Side-chain swaps in a minibinder against a tail assembly chaperone

The target was a tail assembly chaperone, or possibly one domain of it. Its binding site was mostly helical, with hydrophobic side chains set among polar and acidic ones and a few loop residues alongside.

Target sequence: MLVKINGKKLHLTTFEVETTVKNVRACLKAQKVFAKLSIAINKVKDDDDQSILDVLTAQENLLDEEEKFLKKILHLSDAQVDKIEDSAPEDVSEFVTDLIGKILQVDDSKSDND

Starting binder, 66 residues: SEEELARRLKKALLEAIKRVREIGKELQEEAEEEGGTPKAYFRASARLPPAIAAIFHEAKQEVFSQ

The predicted pose of the binder on its target:
Amino acid sequence: MLVKINGKKLHLTTFEVETTVKNVRACLKAQKVFAKLSIAINKVKDDDDQSILDVLTAQENLLDEEEKFLKKILHLSDAQVDKIEDSAPEDVSEFVTDLIGKILQVDDSKSDND
Amino acid sequence: SEEELARRLKKALLEAIKRVREIGKELQEEAEEEGGTPKAYFRASARLPPAIAAIFHEAKQEVFSQ
């Protein structure tokens, strides 16, 4: 089964992605990284500098893992990865979560008509 | 100075974390209003990562652009 995603916001093309076990596993790994960031945020204590630093570390790891995820699943060139690096981090995260939703088939009837 | 930058960064991060927690609560409440189904929770949770990225991006820019 193929899903389509429009990469225009990141100055990329439209991609077709297979819903293979390999790609499903990549989605689950990305979701675990999101969960780790949420856990780190919930553990912050104002008088615990390490807990604050852990959030920054988790956020940077999330950005790295999102880039690796997109490069792997969309087979991006180095030039396309550079465009992700130049994009707003919220746009990258939105693209990743949209793609995960499509691959895991949790999008409803409001999915894109591109 | 390095000490002043560290204090400003810590303050900005704590404020960002509080905003993220508030948004997380709002998204969870929206999922409950939508029916509390697994799909409703997934859809709400999918909105959180971009919001977190935006909030932390703004916080870092505020501190490091000065």

The binder met this site with two helices. The first lay against target Ile41, Val44, Ile52 and Val55, while the second reached target Phe34, Gln59 and the stretch from Pro89 to Asp108. All structures and changes in binding described here were predicted by computation, and none was observed experimentally. Each mutant was made from the parent, meaning the best design up to that point.

1. Binder Leu14 to Glu, together with Ala54 to Ser, ranked worse than the parent. Leu14, on the first helix, had rested against target Asp46 and Ile52, and Ala54, on the second, against target Glu90. The mutant could not be placed reliably on the target. A carboxylate beside Asp46 may have brought repulsion while removing hydrophobic cover, but the two swaps were not separated.

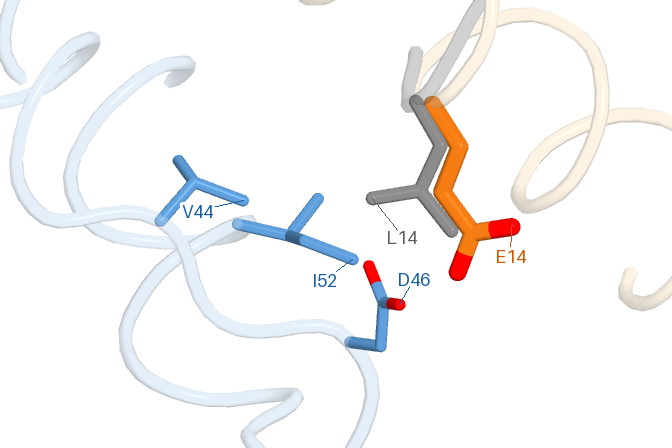
Binder Leu14 to Glu, with the old side chain in gray, the new one in orange, and target Val44, Asp46 and Ile52 in blue. Each close-up shows one of several predicted models, with close polar atoms joined by dashes; a bond that most other predictions lack is treated as absent in the text.

2. Binder Pro50 to Arg was disfavored by the calculation. The proline, in the second helix, had sat against target Ser93 and Glu94. Arginine might seem suited to an acidic neighbor, but no dependable bound arrangement emerged. Its long side chain may have been too bulky here.

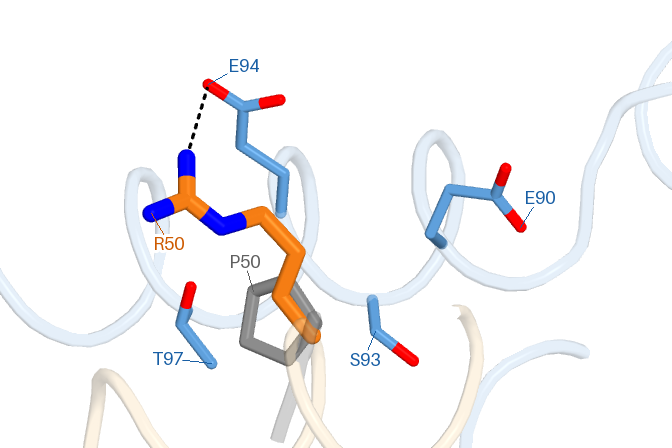
Binder Pro50 to Arg, beside target Glu90, Ser93, Glu94 and Thr97.

3. Binder Ile52 to Thr left the ranking about level, and the parent was retained. Isoleucine had leaned from the second helix onto target Leu37 and Ile41, whereas threonine only grazed these and Phe34. New contacts, from binder Phe42 to target Leu104 and binder Leu48 to target Phe34, may have offset the loss.

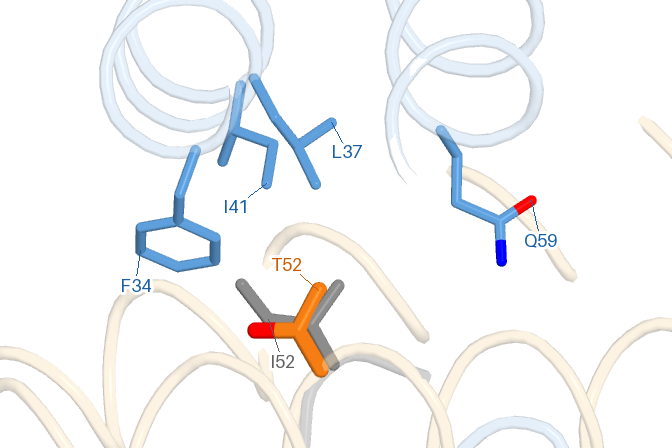
Binder Ile52 to Thr, among target Phe34, Leu37, Ile41 and Gln59.

4. The calculation ranked binder Ala54 to Asn below the parent. Both side chains touched target Glu90, so the contacts did not explain the drop. One possibility was that a small, helix-favoring residue suited this position better than a polar one.

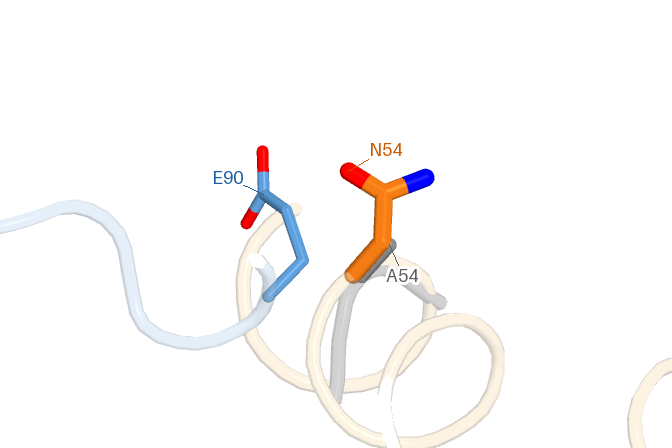
Binder Ala54 to Asn, next to target Glu90.

5. Binder Arg43 to Ala was neither favored nor disfavored, and was not kept. The swap removed a salt bridge from the second helix to target Asp108, and alanine made no lasting contact. That pairing with a target loop apparently contributed little.

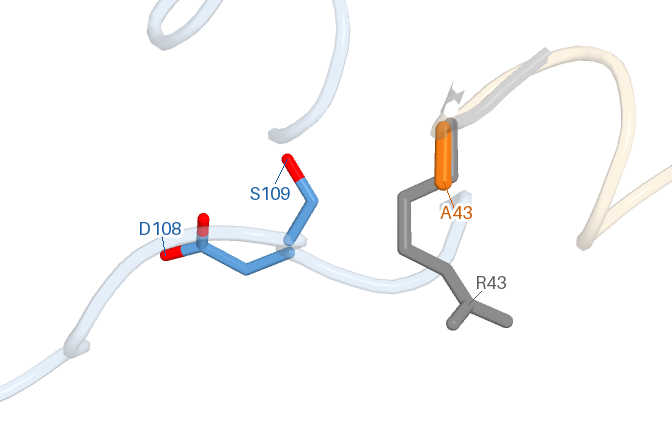
Binder Arg43 to Ala, near target Asp108 and Ser109.

6. Binder Arg43 to Lys ranked alongside the parent, which stayed in place. Lysine preserved the positive charge but held no steady contact with target Asp108 or any other target residue, again suggesting a dispensable salt bridge.

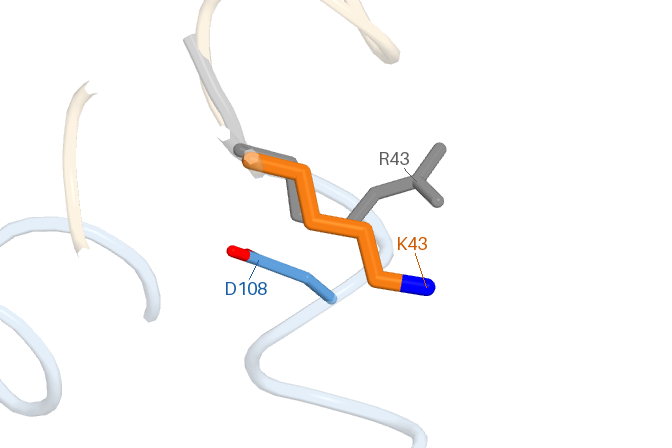
Binder Arg43 to Lys, shown with target Asp108.

7. With binder Phe56 to Thr, the mutant ranked worse. The ring, on the second helix, had covered target Val55 and Gln59, and without it the binder's placement became uncertain. A short, polar, branched side chain probably could not supply the same hydrophobic surface.

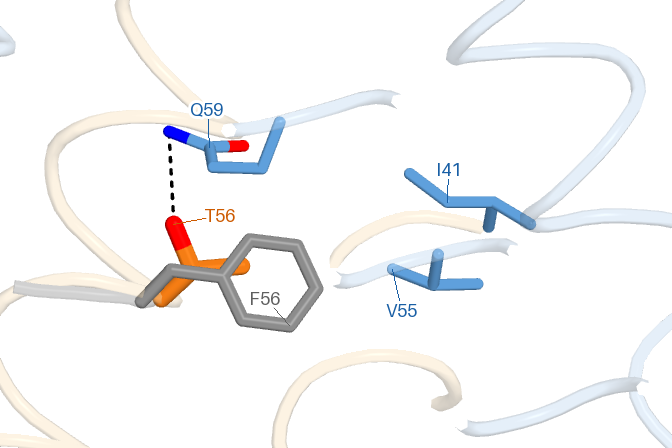
Binder Phe56 to Thr, facing target Ile41, Val55 and Gln59.

8. Pairing binder Phe42 to Leu with Phe56 to Leu made little difference, and neither was carried forward. Phe42, on the second helix, had lain over target Gly101 and Val106, while Leu42 only brushed Val106. Leu56 kept target Gln59 but lost Val55. Leucine seemed to offer enough nonpolar bulk at both positions despite the thinner contact.

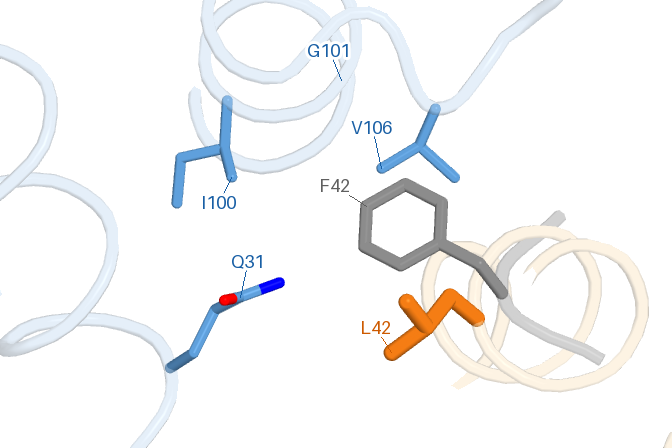
Binder Phe42 to Leu, with target Gln31, Ile100, Gly101 and Val106.

9. Binder Ala46 to Ser was essentially neutral and was not adopted. Both residues formed a backbone hydrogen bond from the second helix to target Thr97, and the added hydroxyl found no new partner.

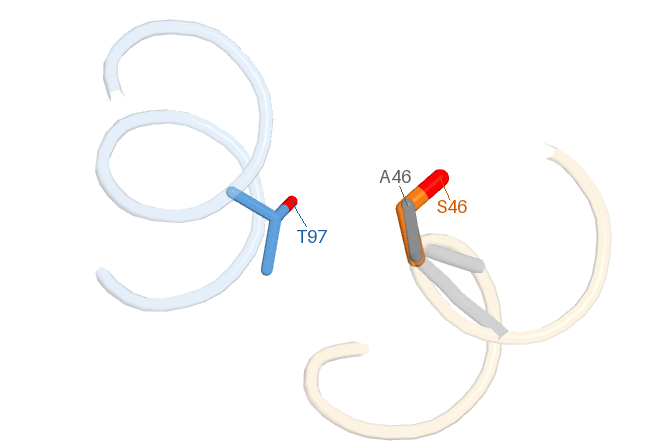
Binder Ala46 to Ser, beside target Thr97.

10. Binder Lys18 to Arg plus Ala46 to Lys ranked about the same, so the starting design remained the parent. Lys46 traded the backbone hydrogen bond to target Thr97 for a salt bridge with target Asp98. On the first helix, position 18 lost its faint touch on target Asp46, and binder Lys10 settled against target Asp49. Exposed salt bridges often barely repay the cost of shedding water, which may have applied here.

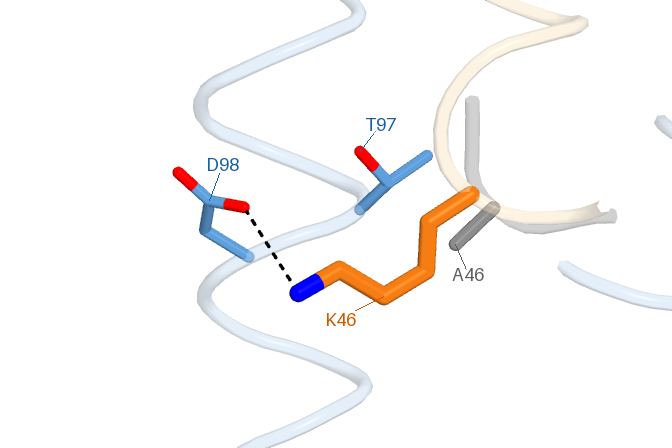
Binder Ala46 to Lys, near target Thr97 and Asp98.

11. Binder Pro49 to Gln ranked far better and became the parent. Glutamine touched target Phe34 and Thr97 just as proline had, but its neighbors shifted. Binder Leu48 and Ile52 now met target Phe34, and binder Lys60 hydrogen-bonded to target Gln59. Binder Ala46 lost its bond to Thr97, and binder Ile52 left target Leu37. Proline lacks the backbone NH used in helical hydrogen bonding, so replacing it may have let the second helix seat better.

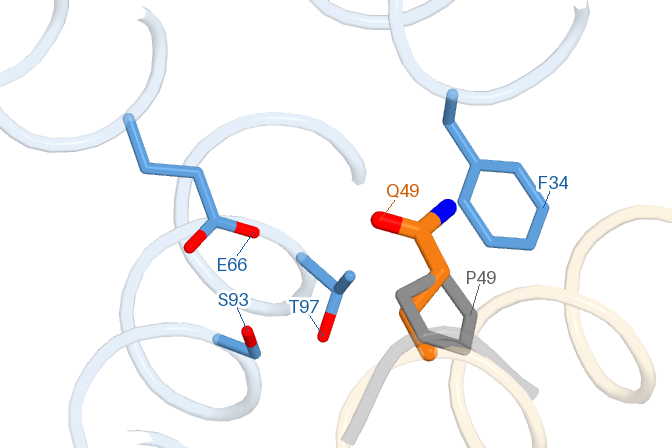
Binder Pro49 to Gln, among target Phe34, Glu66, Ser93 and Thr97.

12. Binder Pro50 to Thr was favored by the calculation and was carried forward. Proline had contacted target Glu90, Ser93 and Glu94, of which threonine kept only Glu90. However, binder Ala46 came against target Thr97, and binder Gln49 reached target Leu62 and hydrogen-bonded to Glu66. The benefit seemed indirect: a compact replacement, unlike arginine, may have relaxed the helix without crowding the interface.

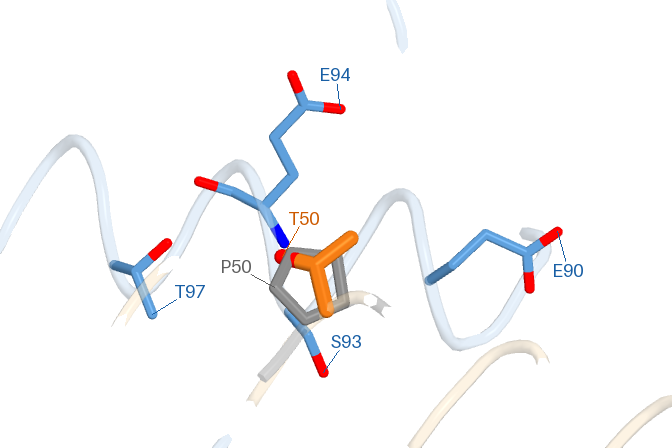
Binder Pro50 to Thr, opposite target Glu90, Ser93, Glu94 and Thr97.

13. Combining binder Thr50 to Val with Lys60 to Tyr gave a better-ranked mutant, the new parent. Valine lay against target Ser93 and Glu94 instead of Glu90. Late in the second helix, Tyr60 gave up lysine's salt bridge with target Glu60 to rest on target Leu56 and Gln59, hydrogen-bonding to the latter. Binder His57 also gained a hydrogen bond to target Glu90. Added nonpolar contact plausibly helped, though neither swap could be credited alone.

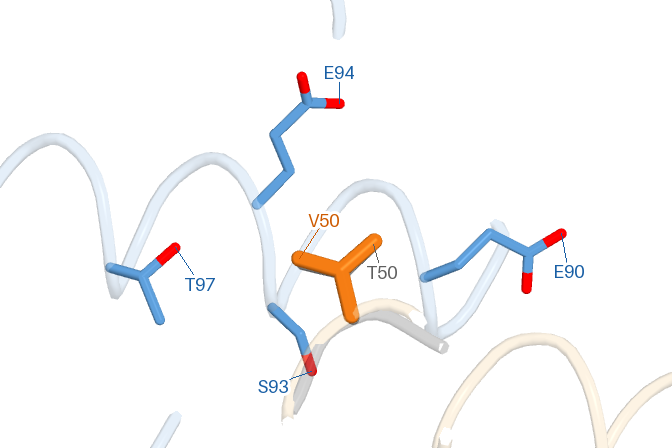
Binder Thr50 to Val, with target Glu90, Ser93, Glu94 and Thr97.

14. Binder Gln49 to Pro, restoring the starting residue, was strongly disfavored. Proline kept target Phe34 and Thr97 but lost Leu62 and the hydrogen bond to Glu66. Binder Arg21, Phe42 and Ala46 lost packing against target Ile41, Ile100 and Thr97, respectively, although binder Ile52 regained target Leu37. Such widespread changes suggested that position 49 influenced how the whole binder sat.

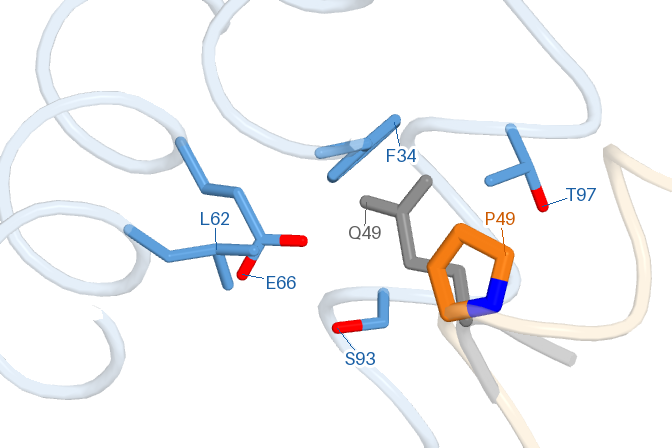
Binder Gln49 to Pro, near target Phe34, Leu62, Glu66 and Thr97.

15. Binder Ala46 to Thr with Phe56 to Tyr ranked far worse. Position 46 still touched target Thr97, and position 56 still touched target Val55 and Gln59. Binder Tyr60 lost both its packing and its hydrogen bond with Gln59, while binder Lys18 gained a salt bridge to target Asp46 and His57 met target Ala88. The new hydroxyl at 56 may have disturbed the Gln59 region, or branching at 46 may have strained the helix, but the contacts did not settle which.

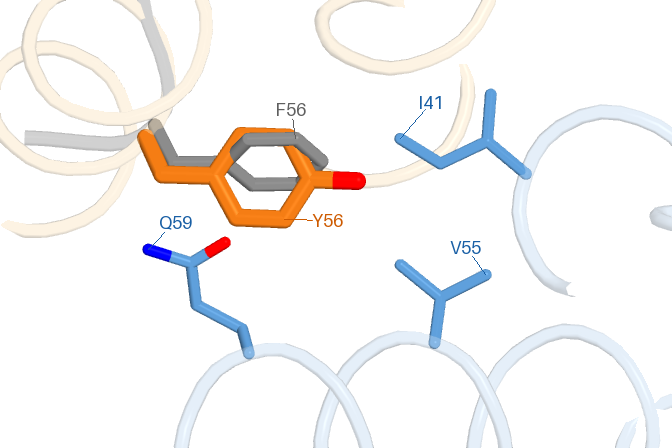
Binder Phe56 to Tyr, beside target Ile41, Val55 and Gln59.

16. Binder Gln49 to Phe was disfavored by the calculation. The ring contacted target Phe34 but gave up Leu62, Thr97 and the hydrogen bond to Glu66, and binder Tyr60 lost its packing against target Gln59. Simply avoiding proline thus seemed insufficient, and glutamine's slim shape and polar tip probably mattered too.

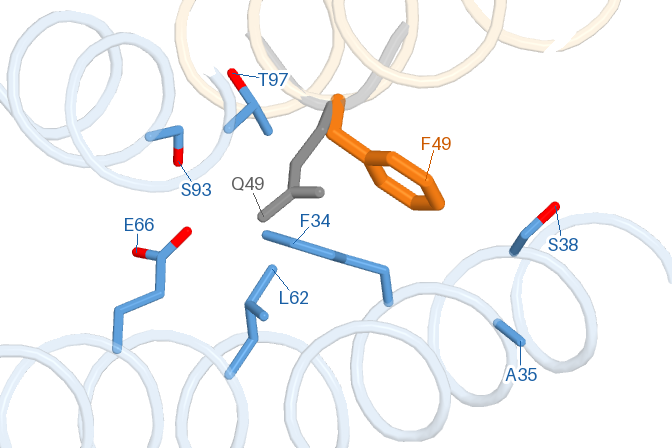
Binder Gln49 to Phe, with target residues including Phe34, Leu62, Glu66 and Thr97.

17. Binder Phe42 to Tyr left the ranking essentially unchanged, and the parent stood. Tyrosine kept the contacts with target Ile100, Gly101 and Val106 and added a hydrogen bond to the backbone of target Thr97. Binder Arg21 lost packing against target Ile41. That loss, or the cost of desolvating the hydroxyl, may have cancelled any gain.

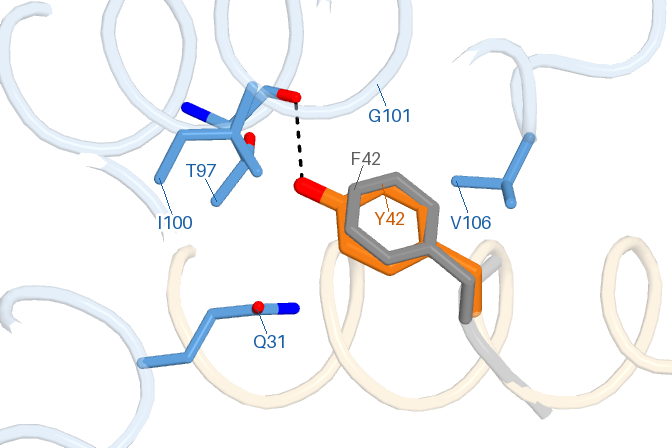
Binder Phe42 to Tyr, among target Thr97, Ile100, Gly101 and Val106.

The best design was mutant 13, which differed from the start by Pro49 to Gln, Pro50 to Val and Lys60 to Tyr. It ranked far better than the starting binder, and its interface was predicted with confidence.

Final binder: SEEELARRLKKALLEAIKRVREIGKELQEEAEEEGGTPKAYFRASARLQVAIAAIFHEAYQEVFSQ

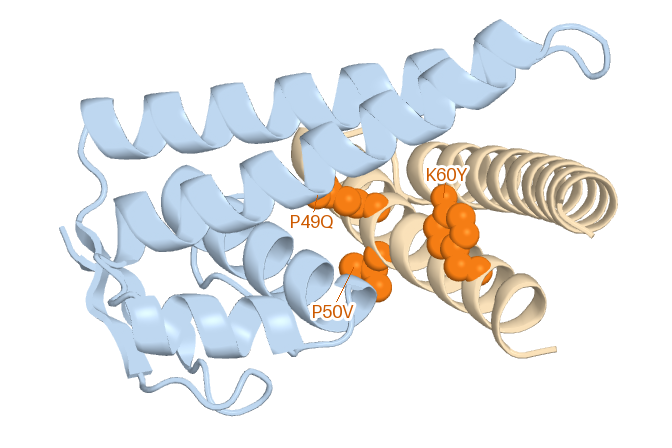
The whole final complex, with the target in pale blue, the binder in pale orange and the side chains that differ from the start as orange spheres.

Against this target, the predictions favored a second helix without proline at binder positions 49 and 50. The clearest preference was glutamine at 49, lying along target Phe34, Leu62 and Thr97 and hydrogen-bonding to Glu66. Position 50 suited a compact threonine or valine, and 54 suited alanine. Positions 42 and 56 carried hydrophobic bulk, with leucine tolerated at both and tyrosine at 42. Tyrosine at 60, over target Leu56 and Gln59, was favored in combination with Val50. On the first helix, binder Leu13, Leu14, Ile17 and Val20 formed a nonpolar face, flanked by Lys10 pairing with target Asp49 and Arg21 bonding to the target backbone, though most of these were never varied.

The predictions disfavored proline or phenylalanine at 49, arginine at 50, asparagine at 54 and threonine at 56, as well as Glu14 with Ser54 and Thr46 with Tyr56. They were largely indifferent to salt bridges from positions 43 and 46, and appeared to favor a well-seated helix over extra charge pairs.